Student: The target is a bacterial protein of the YhcH/YjgK/YiaL family, and the site is a patch of strands and neighbouring loops. The binder is a nanobody.

The target sequence, possibly one domain of the protein, is: MICSSIYSSFDTNLYPSVLKEAISFFKNSDIGNMAPGEYEIDGRNVYYQIIDMTTKNIEDGRPEVHRKYIDIQFLFEGKENIGFVDDHGNNQVDQNLLEERDLLFYKDVSDMTMIAMKPGDFCVFFPNDVHMPGCMRETNMPIRKVVYKVNYDYYKNSK

The starting nanobody is: EVQVVESGGGLVQPGGSLRLSCAASGFTFNDPNDLLAWYRQAPGNQHERVAIISKSKATIYPDSVKGRFTISRDNAKNTGYLQMNSLKSEDTAVYYCARLGLDPETGKLMYYWGQGTQVTVSS

Modelled complex:
């Protein structure tokens, strides 16, 4: 898992090229003027979703993983908490949607680190990163975020 | 069948006011994920979200309309409103209402769009 900001002074040349491309997209794209929906950059190898949603109470959160895609989650507007814990393979499955949606929901996951997201922040979740997005910070509120998806095999083969 | 219908568009002079309405029927969303939003699209432009309101009535506005537009909702009537004050020529667009929520069976985010109502600000 990586957590940073598009406003960070960190040398992005230390990141893989696909992460640098995602950061460039977040900085330079007119995200506020796009309709919510799914958009392709390189077919199903690299695509993103623009999401308008309301943050939820932590008890309504659903811990999840993706096995085929890396999630790069960028907060454009509002405030969000995202839970995180490394997947050690002992979580109880709540709902298996891996074939349909590349999505596995867990239940009874404990000891998550809560990441406080503000506009400009992003997190990278690899296939072994359990994350619980969309949680409220102070109140349930509207947010706009981008979920930037990179195919894991494509990522491993990139330079 | 989910339906979302906008009304209240029209022609107005610069500096004037308009109130748009958004009526929805045919669905139930889990609270708090029942979200209502207004988007607009001018010719040759992409959609811009101009207001969003949660079921608990928390709101966000972009800087372009902040202080001029006010979104509200009546949860009992399943209806939302957009009060637009101090209208400018750049506010000319088709205005769309959308309802957003989680499908209780799949957990998928669902967007339900109206067909749009024209707002024209011209002297």
């Amino acid at each position: 898992m990586i957590c940073s900001s598009i406003y960070s002074s960190f040398d992005t040349n230390l990141y893989p090229s696909v992460l640098k491309e995602a950061i460039s997209f977040f900085k330079n794209s007119d995200i506020g003027n796009m309709a919510p929906g799914e958009y392709e950059i390189d077919g199903r190898n690299v695509y993103y979703q623009i999401i308008d949603m309301t943050t939820k109470n932590i008890e309504d959160g659903r811990p999840e993983v993706h096995r085929k895609y890396i999630d790069i989650q960028f907060l454009f507007e509002g405030k969000e908490n995202i839970g995180f814990v490394d997947d050690h393979g002992n979580n109880q499955v709540d709902q298996n949607l891996l074939e349909e949606r590349d999505l596995l929901f867990y239940k009874d996951v404990s000891d998550m680190t809560m990441i406080a997201m503000k506009p400009g922040d992003f997190c990278v979740f690899f296939p072994n990163d359990v994350h619980m997005p969309g949680c409220m910070r102070e109140t349930n509120m509207p947010i706009r975020k981008v979920v930037y998806k990179v195919n894991y095999d494509y990522y491993k083969n990139s330079k | 069948e989910v339906q979302v219908v906008e009304s209240g568009g029209g022609l107005v002079q610069p500096g004037g006011s308009l109130r748009l309405s958004c009526a929805a029927s045919g669905f139930t969303f889990n609270d708090p994920n029942d979200l209502l939003a207004w988007y607009r699209q001018a010719p040759g432009n992409q959609h811009e979200r101009v207001a969003i309101i949660s079921k608990s009535k928390a709101t966000i506005y972009p800087d372009s309309v902040k202080g001029r537009f006010t979104i509200s909702r009546d949860n009992a009537k399943n209806t939302g409103y957009l009060q637009m004050n101090s209208l400018k020529s750049e506010d000319t667009a088709v205005y769309y209402c959308a309802r957003l929520g989680l499908d209780p069976e799949t957990g998928k985010l669902m967007y339900y769009w109206g067909q749009g109502t024209q707002v024209t600000v011209s002297s």

How do they meet?

Tutor: Every structure and binding effect we discuss is a model prediction, not an experimental finding. Numbering runs sequentially along each chain, without an antibody scheme. The nanobody covers the target strand carrying Asp52, Met53 and Thr54. Its CDR2 loop lies against target Met141 and Pro142, its framework and CDR3 meet target Pro36, and its Arg49 forms salt bridges with target Asp52 and Glu77.

Student: The first trial is Tyr111Met, in CDR3. The tyrosine rests on target Pro36 and hydrogen-bonds to the backbone of target Asp52. Does the mutation leave binding intact?

Tutor: No, it is predicted to impair binding. The variant has no reliable pose. Methionine lacks both the ring and the hydroxyl, but whether either loss is responsible is unclear. The starting design remains the running best.

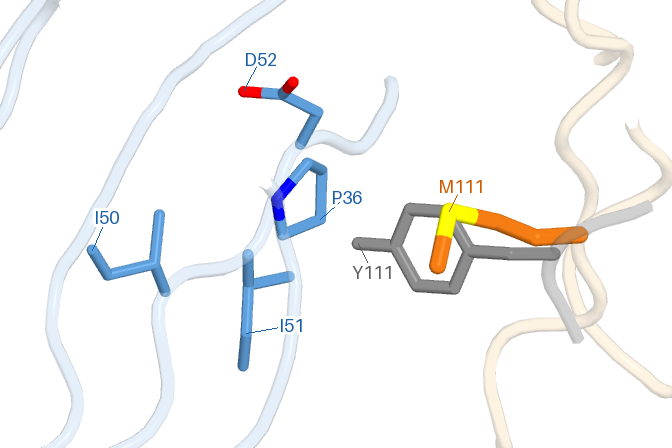
Tyr111Met beside target Pro36 and Asp52, with the old side chain gray, the new one orange and target residues blue. Each close-up shows one of several predicted models, with close polar atoms joined by dashes; the discussion ignores those that don't recur across predictions.

Student: Next comes Leu100Phe + Gly107Asp + Tyr111Val, all in CDR3. Leu100 lies against target Asp52 and Met53, Gly107 grazes target Arg101, and Tyr111 has the same contacts as before. Would this variant bind weaker than the running best, or stronger?

Tutor: Probably neither; the predictions are roughly equal, so it is not kept. Phe100 meets target Pro36 and Asp52, Asp107 forms a salt bridge with target Arg62, and Val111 retains the Pro36 contact without the hydrogen bond. Gains and losses may cancel.

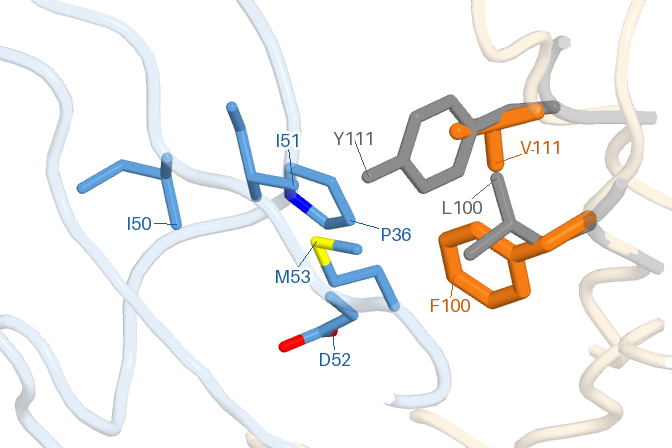
Tyr111Val and Leu100Phe with target Pro36, Asp52 and Met53.

Student: In CDR1, Leu35 touches target Met53 and Thr54. In CDR2, Ser54 touches target Thr54 and Pro142, and Ser56 just reaches target Asn140. Would Leu35Lys + Ser54Asp + Ser56Gly be a step backward?

Tutor: Yes, predicted binding worsens greatly, and the set is dropped. The model cannot place this variant with confidence. Two charges arrive where neutral side chains fit against the target, and stripping water from them is plausibly costly, though no single mutation can be blamed.

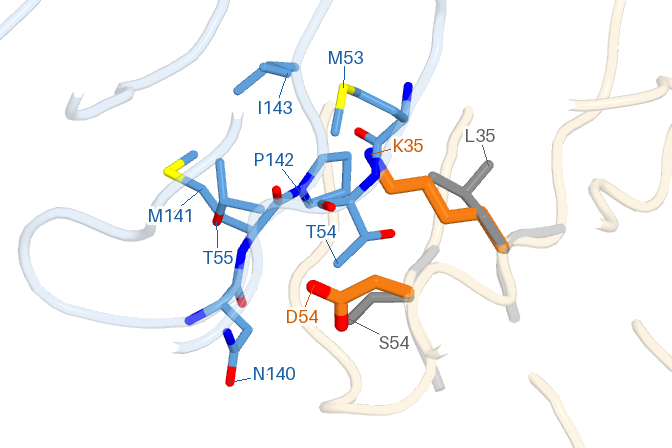
Leu35Lys and Ser54Asp laid onto the earlier design's pose, near target Met53, Thr54 and Pro142.

Student: Leu100Lys + Gly107Glu again replaces the leucine on target Asp52 and Met53 and the glycine near target Arg101. In the computational model, does it tighten or loosen the complex?

Tutor: It loosens the complex severely, so the running best stands. No dependable pose emerges. Lysine might seem a natural partner for target Asp52, but the leucine's role may be nonpolar packing, which a charge serves poorly. The glutamate could also contribute.

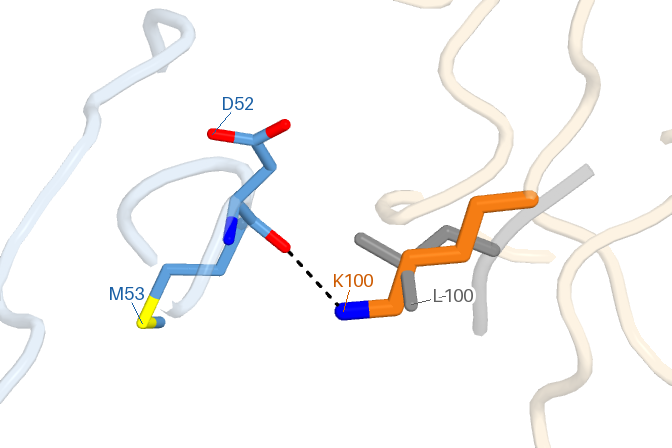
Leu100Lys with target Asp52 and Met53.

Student: In CDR3, Pro104 has no steady target contact, and Lys108 only brushes target Arg101. Does Pro104Asp + Lys108Arg improve binding?

Tutor: Yes, in the prediction, and this becomes the running best. Asp104 lightly touches target Arg62 and Gln95, while Arg108 lies against target Arg101 despite their like charges. Arginines can stack their flat ends, and removing proline may relax the loop, but the contacts do not clearly explain the gain.

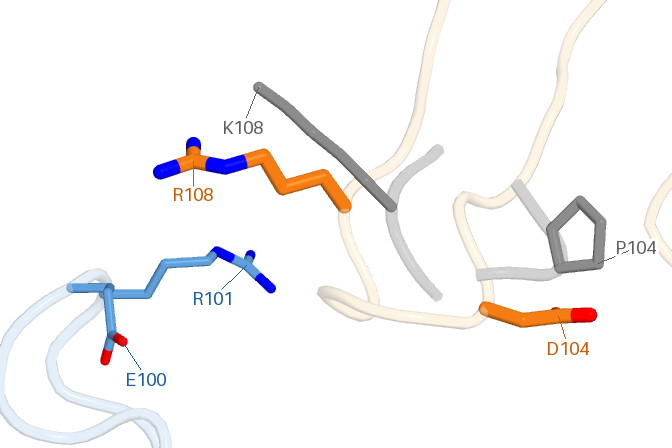
Lys108Arg and Pro104Asp with target Glu100 and Arg101.

Student: On that new design, Gly107 skims target Arg101 and Phe105, and Tyr111 still engages target Pro36 and Asp52. Does Gly107Tyr + Tyr111Trp leave binding intact?

Tutor: No, it badly impairs predicted binding and is discarded. There is no trustworthy pose to inspect. Both residues grow, so crowding is possible, and the loop also loses glycine's flexibility.

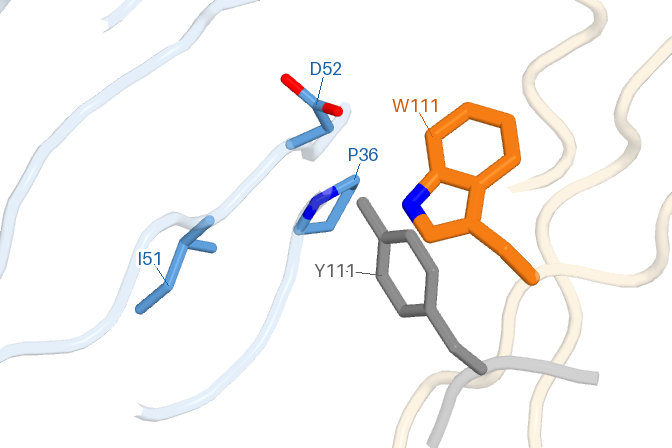
Tyr111Trp with target Pro36, Ile51 and Asp52.

Student: Back in CDR2, Ser56 just reaches target Asn140, and Ala58 now sits on target Pro142. Would the Ser56Asn + Ala58Val variant bind weaker than the running best, or stronger?

Tutor: Stronger, the model predicts, and both mutations carry forward. Asn56 hydrogen-bonds to the backbone of target Asn140, and Val58 covers target Met141 as well as Pro142. Elsewhere, binder His47 gains a backbone hydrogen bond with target Met34, and binder Leu109 moves from target Ile51 to Met53. A longer polar group and a larger nonpolar one seem to suit this target loop, though their shares cannot be separated.

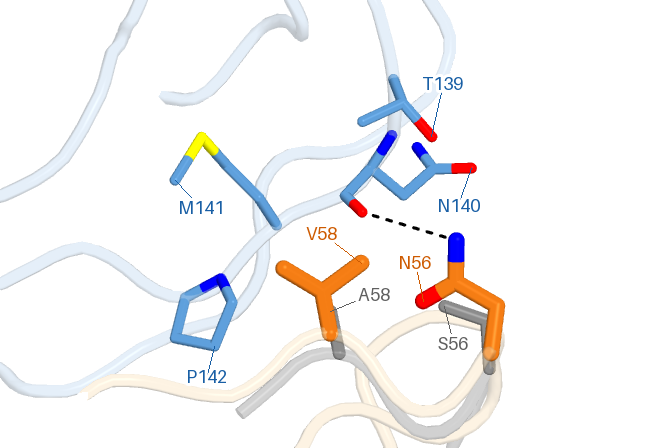
Ala58Val and Ser56Asn with target Asn140, Met141 and Pro142.

Student: So Leu109, in CDR3, now rests on target Met53. Would Leu109Trp be a step backward?

Tutor: No, the prediction is more like standing still, and leucine stays. Tryptophan touches target Thr54 as well as Met53. There appears to be room for it, but little reward for the extra surface.

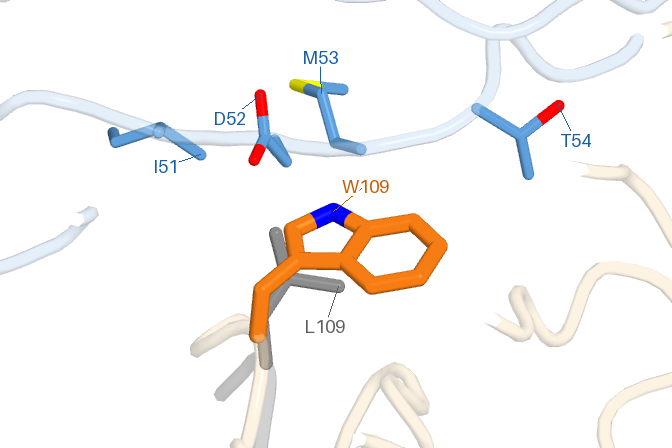
Leu109Trp along target Ile51 to Thr54.

Student: Ile60 in CDR2 contacts target Glu77 and Pro142, and Glu105 in CDR3 grazes target Gln95. Does Ile60Val + Glu105Phe tighten or loosen the modelled complex?

Tutor: Neither; computed binding is about the same, and the pair is not adopted. Val60 keeps target Pro142 but loses Glu77, while Phe105 makes a backbone hydrogen bond to target Gln95. Binder His47 loses its bond to target Met34, and binder Val58 leaves target Met141. The new bond may offset those losses.

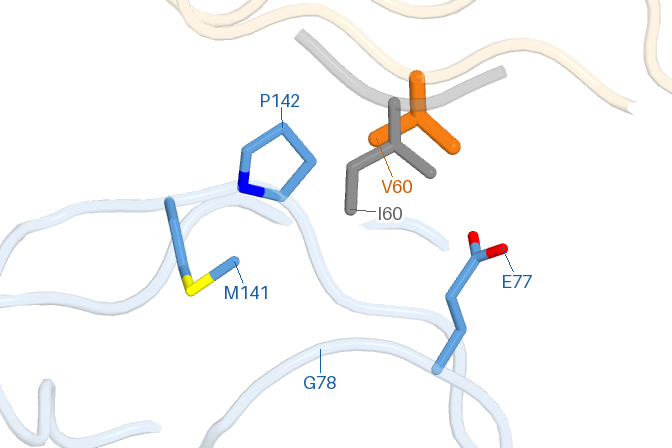
Ile60Val with target Glu77, Met141 and Pro142.

Student: Tyr111Arg replaces the tyrosine that sits on target Pro36 and bonds to the Asp52 backbone. Does it improve binding?

Tutor: No, it makes predicted binding worse, so the running best is unchanged. Arginine touches target Pro36 and Gly37, with no hydrogen bond or salt bridge to Asp52. Binder Ser54, Leu100 and Leu102 gain contacts, while His47, Val58 and Leu109 lose some. An unpartnered charge beside a nonpolar patch may be the cost.

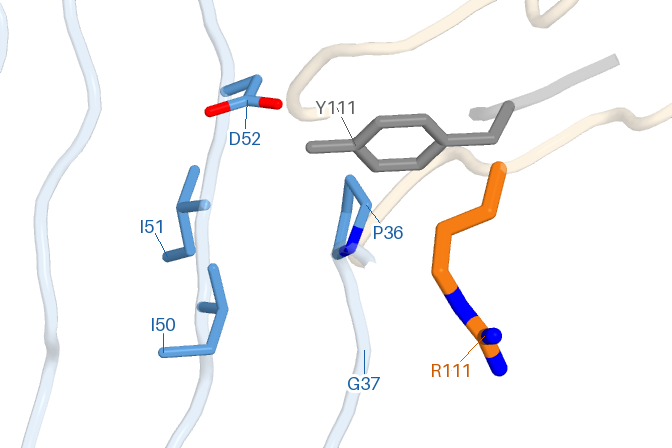
Tyr111Arg with target Pro36, Gly37 and Asp52.

Student: In the running best, Leu100 leans on target Met53. Does Leu100Trp leave binding intact?

Tutor: No, modelled binding falls sharply, and leucine is retained. Tryptophan lies against target Asp52 and hydrogen-bonds to its backbone, but binder Tyr111 loses its own bond there. Binder His47 and Leu109 also lose their links to target Met34 and Met53, respectively. Since phenylalanine is tolerated here in one combination, the larger ring may simply displace its neighbours. A new hydrogen bond has to be weighed against what it disturbs.

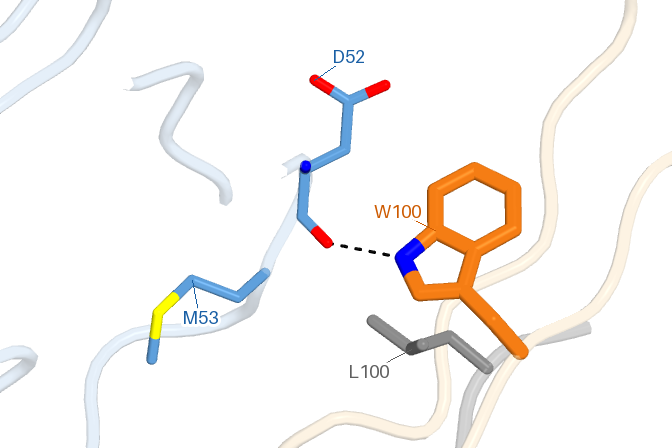
Leu100Trp with target Asp52 and Met53.

Student: Neither Thr59 in CDR2 nor Leu102 in CDR3 touches the target consistently, while Leu109 meets target Met53. Would Thr59Ala + Leu102Tyr + Leu109His bind weaker than the running best, or stronger?

Tutor: Stronger, by prediction, making it the new running best. His109 spans target Ile51 and Met53, Tyr102 brushes target Phe105, and Ala59 has no steady contact. Binder Asp104 also gains a backbone hydrogen bond to target Arg62. CDR3 may sit better along the strand, but the credit belongs to the set.

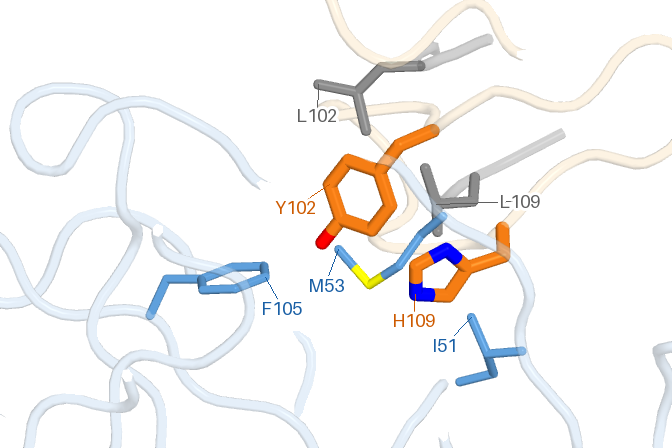
Leu109His and Leu102Tyr with target Ile51, Met53 and Phe105.

Student: Binder Thr106 makes a backbone hydrogen bond to target Arg101, and His109 covers target Ile51 and Met53. Would Thr106Ser + His109Leu be a step backward?

Tutor: No, predicted binding stays about level, and neither is kept. Ser106 only grazes target Arg101, and Leu109 meets target Gly37 and Ile51. Binder Glu105 now bonds to Arg101, and binder Asp104 gains a salt bridge with target Lys56, while some framework packing disappears. These trades may balance, and histidine does not look indispensable.

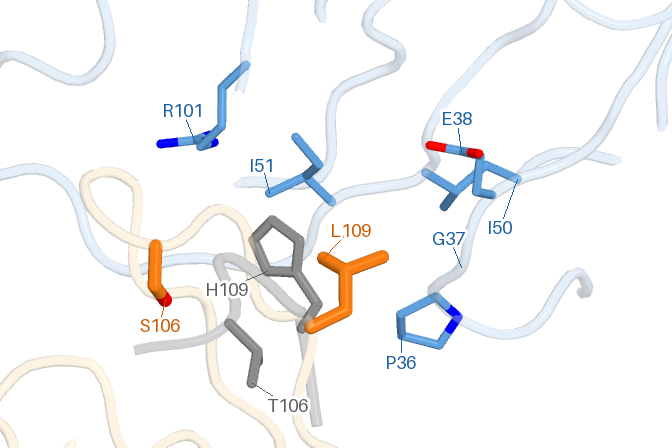
His109Leu and Thr106Ser with target Gly37, Ile51 and Arg101, the old binder laid onto the new pose.

Student: Leu35 touches target Met53, Thr54 and Pro142. Asn56 hydrogen-bonds to target Thr139 and the Asn140 backbone, and Tyr111 engages target Pro36 and Asp52. In the model, does Leu35His + Asn56His + Tyr111Pro tighten or loosen the complex?

Tutor: It loosens it greatly and is set aside. The pose is too uncertain to read. As with lysine, a more polar residue at binder position 35 accompanies a large loss, but disrupted asparagine bonds or proline's backbone constraint could equally matter.

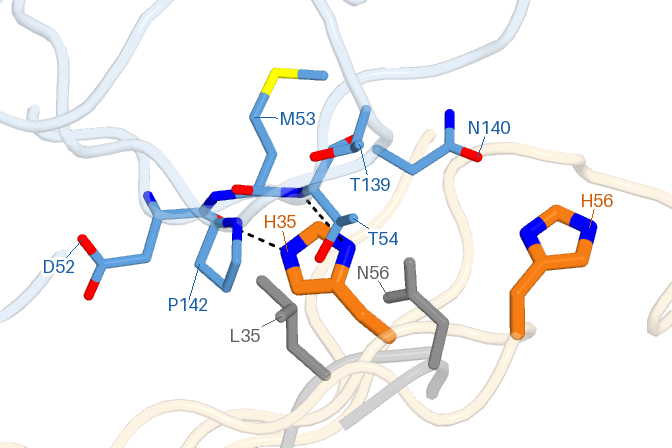
Leu35His and Asn56His with target Met53, Thr54, Asn140 and Pro142.

Student: Tyr111Ile removes that same ring from target Pro36, along with its bond to the Asp52 backbone. Does it improve binding?

Tutor: Yes, predicted binding improves, and it becomes the running best. Ile111 itself has no steady target contact, and the pose shifts. Binder Leu35 trades target Thr54 for Asp52, binder Ile60 gains target Met141, and binder Tyr102 gains target Ile51. Binder Tyr39 lets go of target Pro36 and Asp52. The tyrosine's bond is evidently dispensable here. A compact, branched side chain may let the nanobody settle differently, which fits the tolerated valine, although the other substitutions occur in different sequence backgrounds.

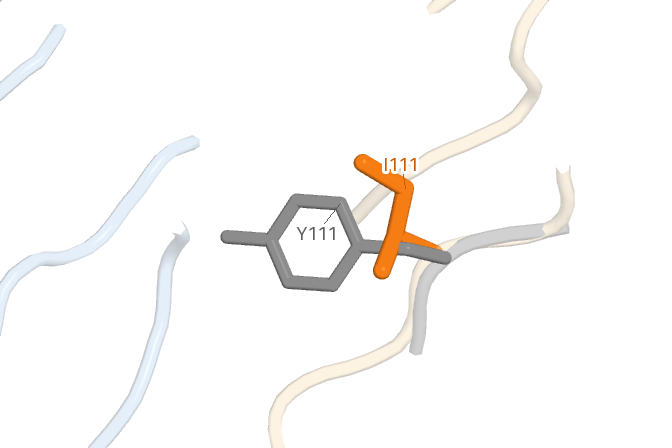
Tyr111Ile with the old binder laid onto the new pose and no target residue close enough to draw.

Student: Which design is best overall?

Tutor: That one, with predicted binding far better than the start and a confidently modelled interface. It carries Ser56Asn + Ala58Val + Thr59Ala + Leu102Tyr + Pro104Asp + Lys108Arg + Leu109His + Tyr111Ile.

Its sequence is: EVQVVESGGGLVQPGGSLRLSCAASGFTFNDPNDLLAWYRQAPGNQHERVAIISKNKVAIYPDSVKGRFTISRDNAKNTGYLQMNSLKSEDTAVYYCARLGYDDETGRHMIYWGQGTQVTVSS

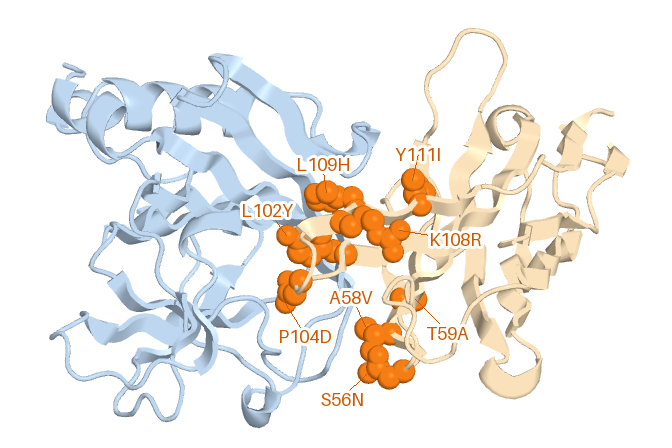
The whole final complex, with the target pale blue, the binder pale orange and side chains that differ from the start as orange spheres.

Student: What does this target want from a binder?

Tutor: The predictions favor mostly nonpolar cover over two patches. Around target Met141 and Pro142, that comes from binder Ile52, Val58 and Ile60 with the small Ser54, while Asn56 bonds to the target's Asn140 backbone. Along target Ile51 to Met53, it comes from binder Leu35, Leu100 and Tyr102. Binder His109 adds packing there and on target Pro36, with hydrogen bonds to target Gln49 and the Ile50 backbone. Binder Arg49 pairs with target Glu77 and binder Asp104 with target Lys56, while the CDR3 backbone bonds to target Arg101.

At binder position 111, the predictions favor isoleucine and disfavor methionine and arginine. They also argue against tryptophan at 100. With less certainty, because those mutations come in groups, they discourage charged or polar residues at 35, charge at 54 or 100, and added bulk at 107 and 111 together.